Student: The target is the small subunit of nitrite reductase (NADH) from Halobacteria: MADQTNRGAGVSRVVGSTDEISKGEPLVVDVDDEEIAVFYEDGEYFAVNNVCPHQGGPLGEGKVEDKCVYCPWHGWGFDIESGDHPHSDHSVETYSVTVEGDEIRVER

The starting antibody Fv, numbered sequentially along each chain, is: VH: EVQLVQSGAEVKKPGESLKISCKASGYTSFDYITGWVRQMPGKGLEWMGIIIIVVDWIRYSPSFQGQVTISADKSISTAYLQWSSLKASDTAMYYCARIHDGLDAFAYWGQGTLVTVSS VL: DIQMTQSPSSLSASVGDRVTITCQASQDINDELNWYQQKPGKAPKLLIYDATSLLTGVPSRFSGSGSGTDFTLTISSLQPEDIATYYCQQFLTLDDITFGQGTKVEIK

Predicted starting complex, target first:
């Protein structure tokens, strides 16, 4: 169950700890029946819906370069900060991430 | 417009190594997928493998796994196909191709590199 | 591997004829099927993607139909410049890309 201590910024859930994530090793979690992929890139954390908007492939199994994750199914790339696919109207939903101590929190 | 220019034709002997190239021009991103396709004389098209250049993520056809090496140098927008030891049965035309942005299809093709392997 | 079977292997038709080429997949590939044209001595050229979508600049006499396992390429009125070999190609994922064996089209 996610911790609700940050209710002033919206409802946040604890999804893991900083020990469970690193560059190239994202965290995939269920938050209220949606899979969310959490990425660590150069001291920053980003969260996107795990479901690729193209055909539903798992973005958390993709590879990341320059803050873009590439889906394993068809190689579509999405900016993990904005959620945008740079070459189409497709986008993936993004979520605010905060870190408190060693706790990673995602706001839905 | 994207253009793919391949290295020139090669005449080689069995057992020799070879690395052929495919250079892209006319675009600003390296996140496109580049594939390699073999066409043996008088035969159809065979998918060999692909690379997502920006993440150096390579996928081989099972028929070509362990038979060739796909690589890239993104600083010069170039993909490579390499053999460590050529066989006469490697005689073929080799095409590179790139996926068009936002499509699951190879919209851009190189002119082909004819590789002839004979003793 | 998903096997792609084209029919016929070759055909000969008159200018103005309606030409139909079929492609059958060994399993459901949804609409992840592309059609290519290869003229003698030239690299392949994309005509149709996602089973039915005509690439910009391709003549409107070309059309694609089908989904699942059965797909058709139609040339509504064959022209002399359509002499080529036509290939279907499935693109279900990056790990599973295969071409049909090709259909050679000639003018009588």
């Amino acid at each position: 169950m996610a911790d609700q201590t940050n209710r002033g910024a919206g409802v946040s859930r604890v999804v893991g700890s900083t020990d469970e994530i690193s560059k190239g090793e994202p965290l995939v979690v269920d938050v209220d029946d949606e899979e969310i992929a959490v990425f660590y890139e150069d001291g920053e954390y980003f969260a996107v819906n795990n479901v690729c908007p193209h055909q539903g492939g798992p973005l958390g199994e993709g590879k990341v370069e320059d803050k873009c994750v590439y889906c394993p199914w068809h190689g579509w790339g999405f900016d993990i900060e904005s959620g945008d696919h740079p070459h189409s109207d497709h986008s993936v939903e993004t979520y605010s991430v905060t870190v408190e101590g060693d706790e990673i929190r995602v706001e839905r | 417009e994207v253009q793919l220019v391949q290295s020139g034709a090669e005449v080689k002997k069995p057992g020799e190594s070879l690395k052929i190239s495919c250079k892209a021009s006319g675009y600003t991103s390296f996140d496109y997928i580049t594939g390699w396709v073999r066409q043996m004389p008088g035969k159809g098209l065979e998918w060999m493998g692909i690379i997502i250049i920006v993440v150096d993520w390579i996928r081989y056809s099972p028929s070509f796994q362990g038979q060739v090496t796909i690589s890239a140098d993104k600083s010069i927008s170039t993909a490579y196909l390499q053999w460590s030891s050529l066989k006469a049965s490697d005689t073929a035309m080799y095409y590179c191709a790139r996926i068009h942005d936002g499509l699951d299809a190879f919209a851009y093709w190189g002119q082909g590199t004819l590789v002839t392997v004979s003793s | 591997d998903i096997q792609m079977t084209q029919s016929p292997s070759s055909l000969s038709a008159s200018v103005g004829d309606r030409v139909t080429i079929t492609c059958q997949a060994s399993q459901d590939i949804n609409d992840e099927l592309n059609w290519y044209q290869q003229k003698p001595g030239k690299a392949p050229k994309l005509l149709i993607y996602d089973a039915t979508s005509l690439l910009t600049g391709v003549p409107s006499r070309f059309s694609g139909s089908g989904s699942g396992t059965d797909f058709t390429l139609t040339i509504s009125s064959l022209q002399p410049e359509d002499i080529a070999t036509y290939y279907c190609q499935q693109f279900l994922t990056l790990d599973d890309i295969t071409f049909g064996q090709g259909t050679k089209v000639e003018i009588k």

Tutor: All structures and outcomes here are a model's predictions, plausible but unconfirmed by measurement.

Student: The first mutant has heavy Y32->H and G102->L. Y32 has no steady target contact, and G102 only grazes target W76, H85 and H87. Does the pair help or hurt?

Tutor: It is predicted to help, and becomes the running best. Heavy H32 also lacks steady contact, but L102 packs against target W76 and S88. Covering that tryptophan with leucine may explain the gain, though neither change is tested alone.

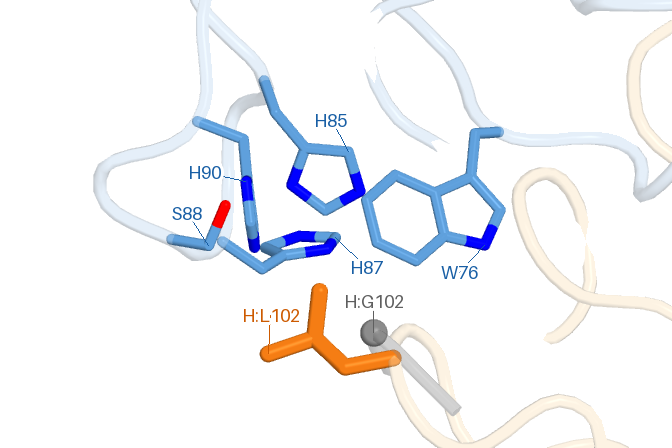
Heavy G102->L near target W76, H85, H87 and S88, with the old side chain gray, the new orange and target residues blue. Dashes in these pictures mark polar contacts in a single prediction; only those that persist from model to model count as bonds in the text.

Student: Heavy D101 hydrogen-bonds to target H87. Does D101->E impair binding?

Tutor: No, predicted binding is left intact, and the running best keeps D101. The longer glutamate bonds to target H85 and H87, and through its backbone to W76. Heavy L102 loses target S88, perhaps offsetting those additions.

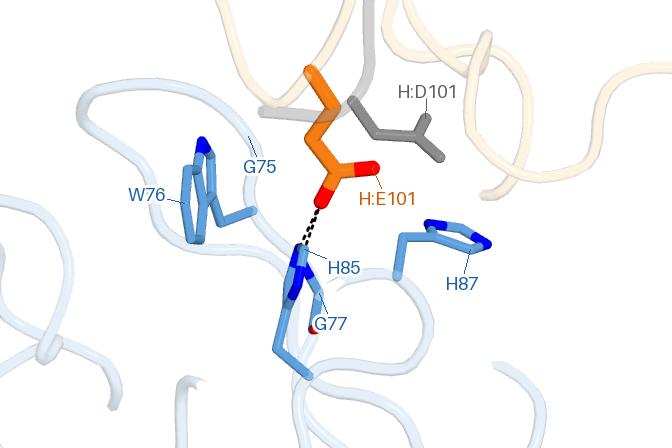
Heavy D101->E near target W76, H85 and H87.

Student: Heavy W57 rests on target G62, K63 and P72, and light E32 hydrogen-bonds to target Q55. Would swapping the running best for heavy W57->Y with light E32->D improve our hit?

Tutor: No, a predicted setback. Light D32 keeps its bond, but heavy Y57 loses target G62. The bonds from heavy R59 to target P72 and heavy D101 to target H87 also go. The smaller ring may cover this patch less well, though either change could be responsible.

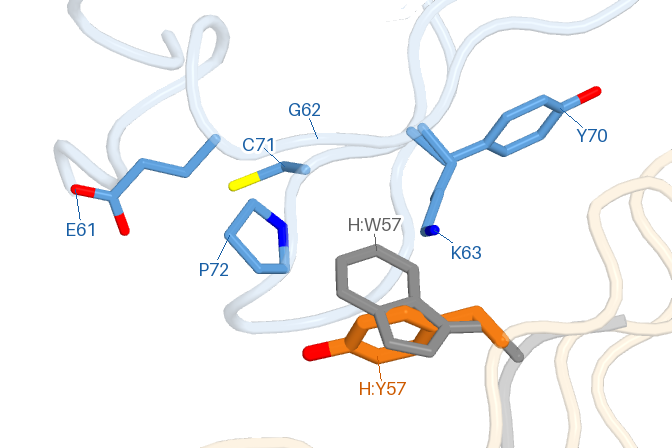
Heavy W57->Y near target G62, K63 and P72.

Student: Heavy F30 makes no lasting target contact. Could F30->W cost the binder some grip?

Tutor: No, the modelled grip stays as before, and F30 remains. Tryptophan finds no steady partner either, which probably explains the indifference.

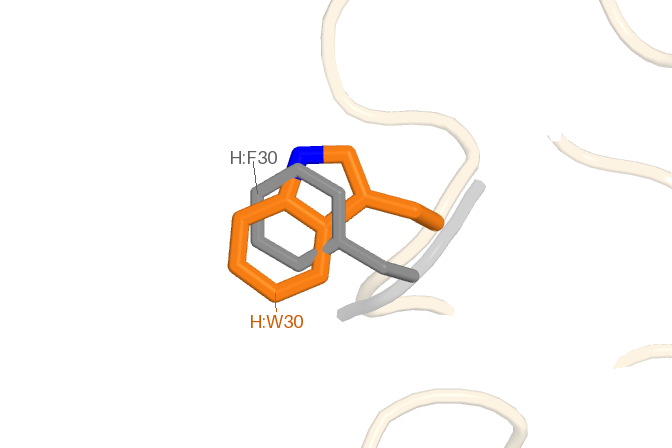
Heavy F30->W, with no target residue close enough to draw.

Student: Heavy V54 and V55 both lie against target E65 and Y70, and V55 also meets target K63. What is your best estimate for V54->R with V55->Q: stronger, weaker or preserved binding?

Tutor: Much weaker, by this estimate. The mutant cannot be placed reliably on the target, so its contacts are unknown. Long polar side chains may fit poorly where compact valines sit against the target's strands.

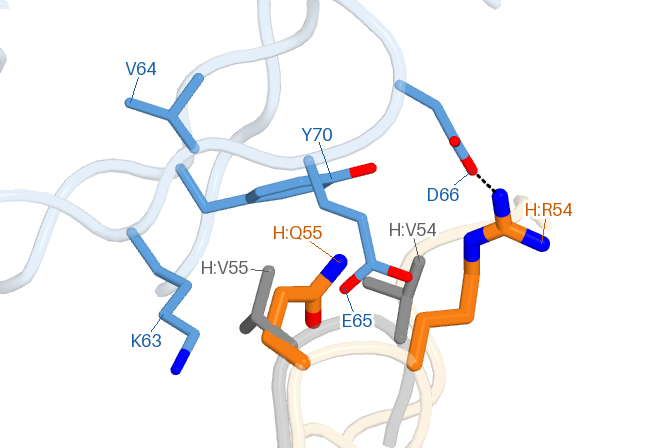
Heavy V54->R and V55->Q near target K63, E65 and Y70.

Student: Heavy D101 bonds to target H87, and the light L92 backbone to target H74. Does heavy D101->W with light L92->Y help or hurt?

Tutor: It hurts, in the prediction. Light Y92 keeps the backbone bond. Heavy W101 makes its own to target W76 and packs against W76, H85 and S88, while heavy F30 reaches target H87. However, heavy L102 loses target S88, and heavy D104 its bond to target W76. Either bulky ring might crowd its neighbours.

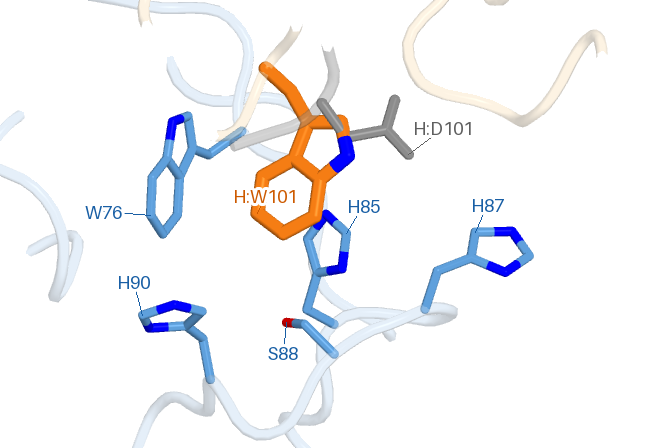
Heavy D101->W near target W76, H85 and S88.

Student: Light L94 nestles against target W73 and H74, with a backbone-to-backbone bond to W73. Does L94->W impair binding?

Tutor: Yes, predicted binding is severely impaired. Tryptophan keeps both interactions with target W73 but leaves H74, touching P72 and bonding to its backbone. Heavy R59 loses its own bond there, although heavy F30 gains target H87. The ring is probably too large for leucine's niche.

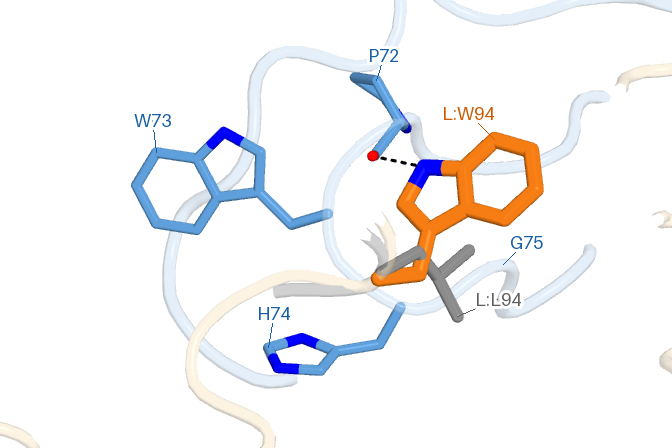
Light L94->W near target P72, W73 and H74.

Student: Heavy D31 brushes target Y70 and H87, while heavy W57 covers target G62, K63 and P72. Would a mutant with D31->S and W57->D improve on the running best?

Tutor: No, the model expects a setback. Heavy S31 only skims target G75, and heavy D57 retains just target K63. Aspartate might suit that lysine's charge, but it cannot replace a broad ring, my main suspect in this pair.

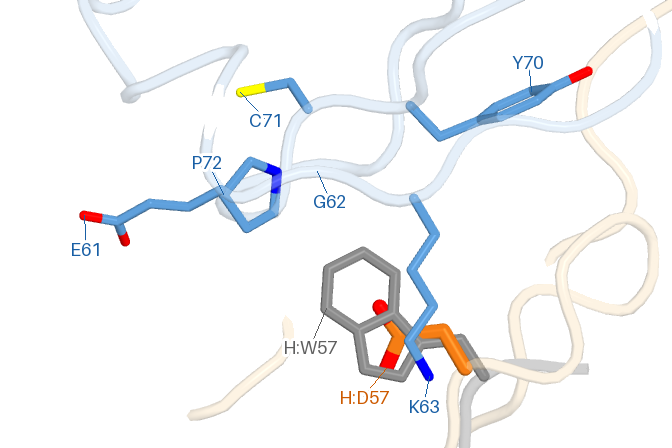
Heavy W57->D near target G62, K63 and P72.

Student: Heavy F30 has no steady partner, and V54 touches target E65 and Y70. Could F30->W with V54->P loosen the grip?

Tutor: No, the predicted grip tightens, making this the running best. Heavy W30 meets target H87, and heavy P54, H32 and I52 all pack against target Y70. Heavy H32 also bonds to the target G75 backbone. Since F30->W alone is neutral, proline seems to matter, perhaps by stiffening its loop, though the changes may cooperate.

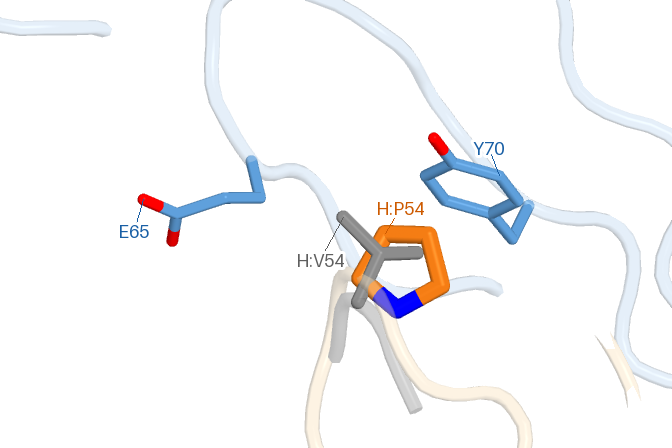
Heavy V54->P near target E65 and Y70.

Student: Heavy P54 now sits against target Y70. By your estimate, does P54->S strengthen, weaken or preserve binding?

Tutor: It weakens it greatly, by this estimate. Serine scarcely reaches target Y70, heavy H32 and I52 leave that ring, and the bond to target G75 disappears. New packing of heavy W30 on target H85 and light F91 on target H74 doesn't compensate. Proline's rigid ring probably organizes this patch.

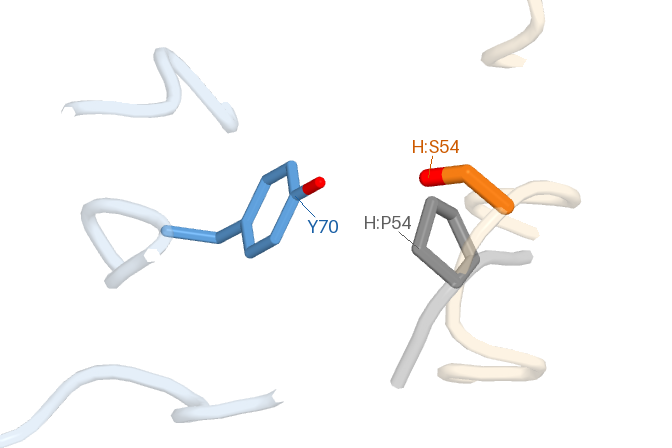
Heavy P54->S near target Y70.

Student: Heavy W30 contacts target H87, and light L94 contacts target W73 and H74. Does heavy W30->F with light L94->N help or hurt?

Tutor: It is predicted to hurt badly. Heavy F30 still touches target H87 and adds a backbone bond, but heavy H32 loses target Y70 and G75. Light N94 keeps its hold on target W73 but loses H74. Removing leucine's nonpolar surface is a plausible cause, though not an isolated one.

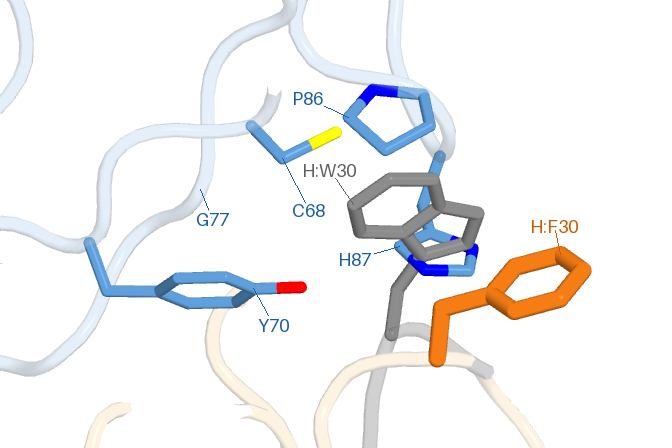
Heavy W30->F near target Y70, P86 and H87.

Student: Light L92 bonds to target H74 through its backbone. Does L92->G impair binding?

Tutor: No, it improves predicted binding and joins the running best. The backbone bond survives, needing no side chain. Heavy H32 loses its bond to target G75, and heavy D104 loses target H74 and W76, so the contacts don't explain the gain. Glycine may let the loop relax.

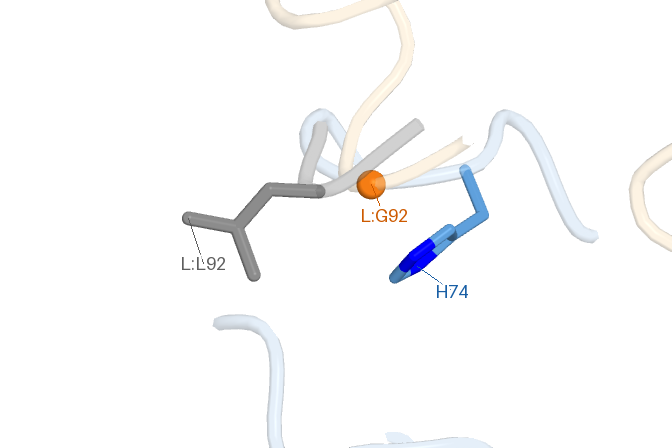
Light L92->G near target H74.

Student: Heavy S29 has no stable contact, and H32 now just grazes target Y70. Would switching to S29->E with H32->Y improve our hit?

Tutor: No, it's a lateral move in the model, so neither is kept. Heavy E29 touches target H87, while heavy Y32 packs against target Y70 and bonds to the G75 and G77 backbones. Those bonds may merely repay the cost of shedding water.

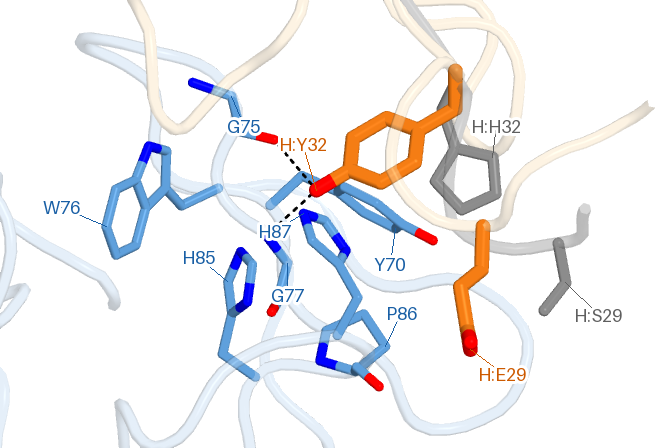
Heavy S29->E and H32->Y near target Y70, G75, G77 and H87.

Student: Could heavy S29->E alone, replacing that unengaged serine, cost some grip?

Tutor: No, the computed grip stays as before. Glutamate only brushes target P86 and probably remains mostly in water.

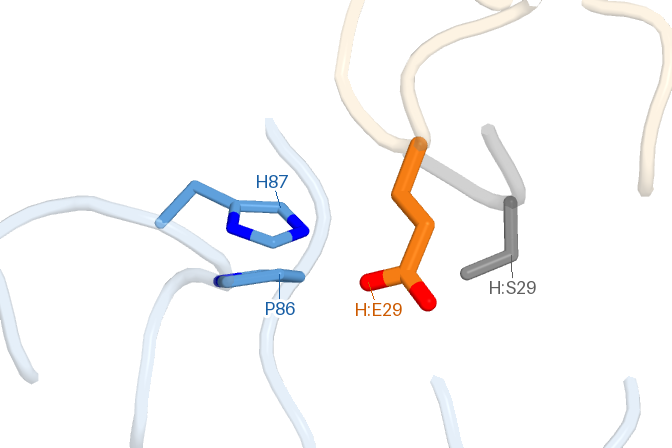
Heavy S29->E near target P86 and H87.

Student: Heavy D101 now bonds to target H85 and meets W76 through packing and a backbone bond. Light E32 hardly reaches target Q55. Do you estimate that heavy D101->E with light E32->N strengthens, weakens or preserves binding?

Tutor: Preserves it, by this estimate, and the running best stands. Both replacements keep the old contacts. Heavy H32 regains its bond to target G75 while heavy L102 loses target S88, possibly an even trade.

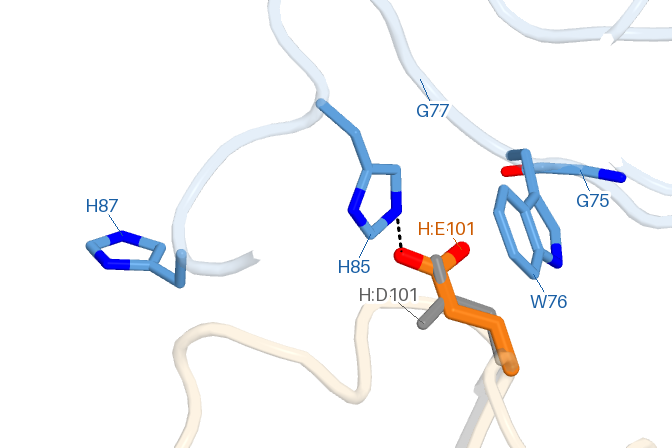
Heavy D101->E near target G75, W76 and H85.

Student: With heavy H32 skimming target Y70, and heavy D101 holding target W76 and H85, does combining H32->Y and D101->E help or hurt?

Tutor: Neither, the model predicts, so both are dropped. Heavy Y32 packs against target Y70 and H87 and bonds to the G77 backbone. Heavy E101 keeps aspartate's contacts, adding packing on target H85 and a bond to H87. The extra contacts don't explain the flat result.

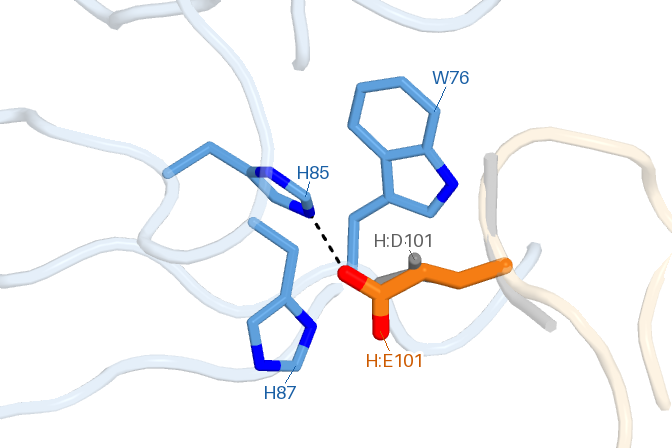
Heavy D101->E near target W76, H85 and H87.

Student: Heavy P54 leans on target Y70, and light T93 on target W73. Does heavy P54->M with light T93->Q impair binding?

Tutor: Yes, predicted binding is impaired. Heavy M54 touches target E65 and Y70, light Q93 keeps target W73, and heavy D104 regains target H74. Both new side chains are flexible and may cost more to hold still, though their effects aren't separated.

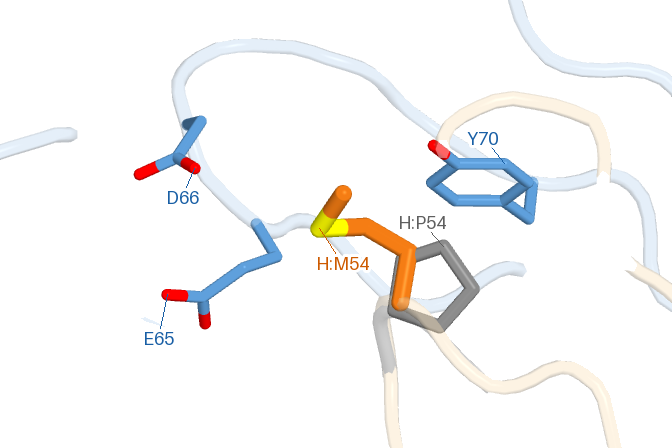
Heavy P54->M near target E65 and Y70.

Student: Which design is best overall?

Tutor: The one carrying heavy F30->W, Y32->H, V54->P and G102->L with light L92->G, predicted to bind far better than the start: VH: EVQLVQSGAEVKKPGESLKISCKASGYTSWDHITGWVRQMPGKGLEWMGIIIIPVDWIRYSPSFQGQVTISADKSISTAYLQWSSLKASDTAMYYCARIHDLLDAFAYWGQGTLVTVSS VL: DIQMTQSPSSLSASVGDRVTITCQASQDINDELNWYQQKPGKAPKLLIYDATSLLTGVPSRFSGSGSGTDFTLTISSLQPEDIATYYCQQFGTLDDITFGQGTKVEIK

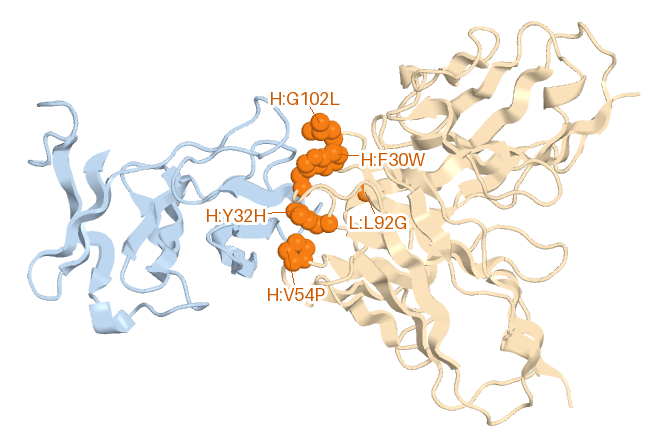
The final complex, with the target pale blue, the binder pale orange and side chains that differ from the start as orange spheres.

Student: What does this target want from a binder?

Tutor: The predictions favor closely fitted nonpolar side chains around its aromatic residues. Heavy I52, P54 and V55 gather at target Y70, with rigid proline preferred at 54. The broad ring of heavy W57 spans target G62, K63 and P72. Leucine suits both heavy 102, against target W76, and light 94, against target H74, while heavy W30 meets target H87.

Hydrogen bonds complete the interface: heavy R59 to the target P72 backbone, acidic heavy D101 and D104 to target H85 and H54, and the light 92 and 94 backbones to target H74 and W73. Glycine is favored at light 92, while heavy 29 and 101 tolerate glutamate without benefit.

The predictions argue against serine at heavy 54 and tryptophan at light 94. Less directly, paired changes warn against long flexible residues at heavy 54 and 55, smaller ones at heavy 57, and asparagine at light 94. Extra contacts alone are a poor guide to a better design.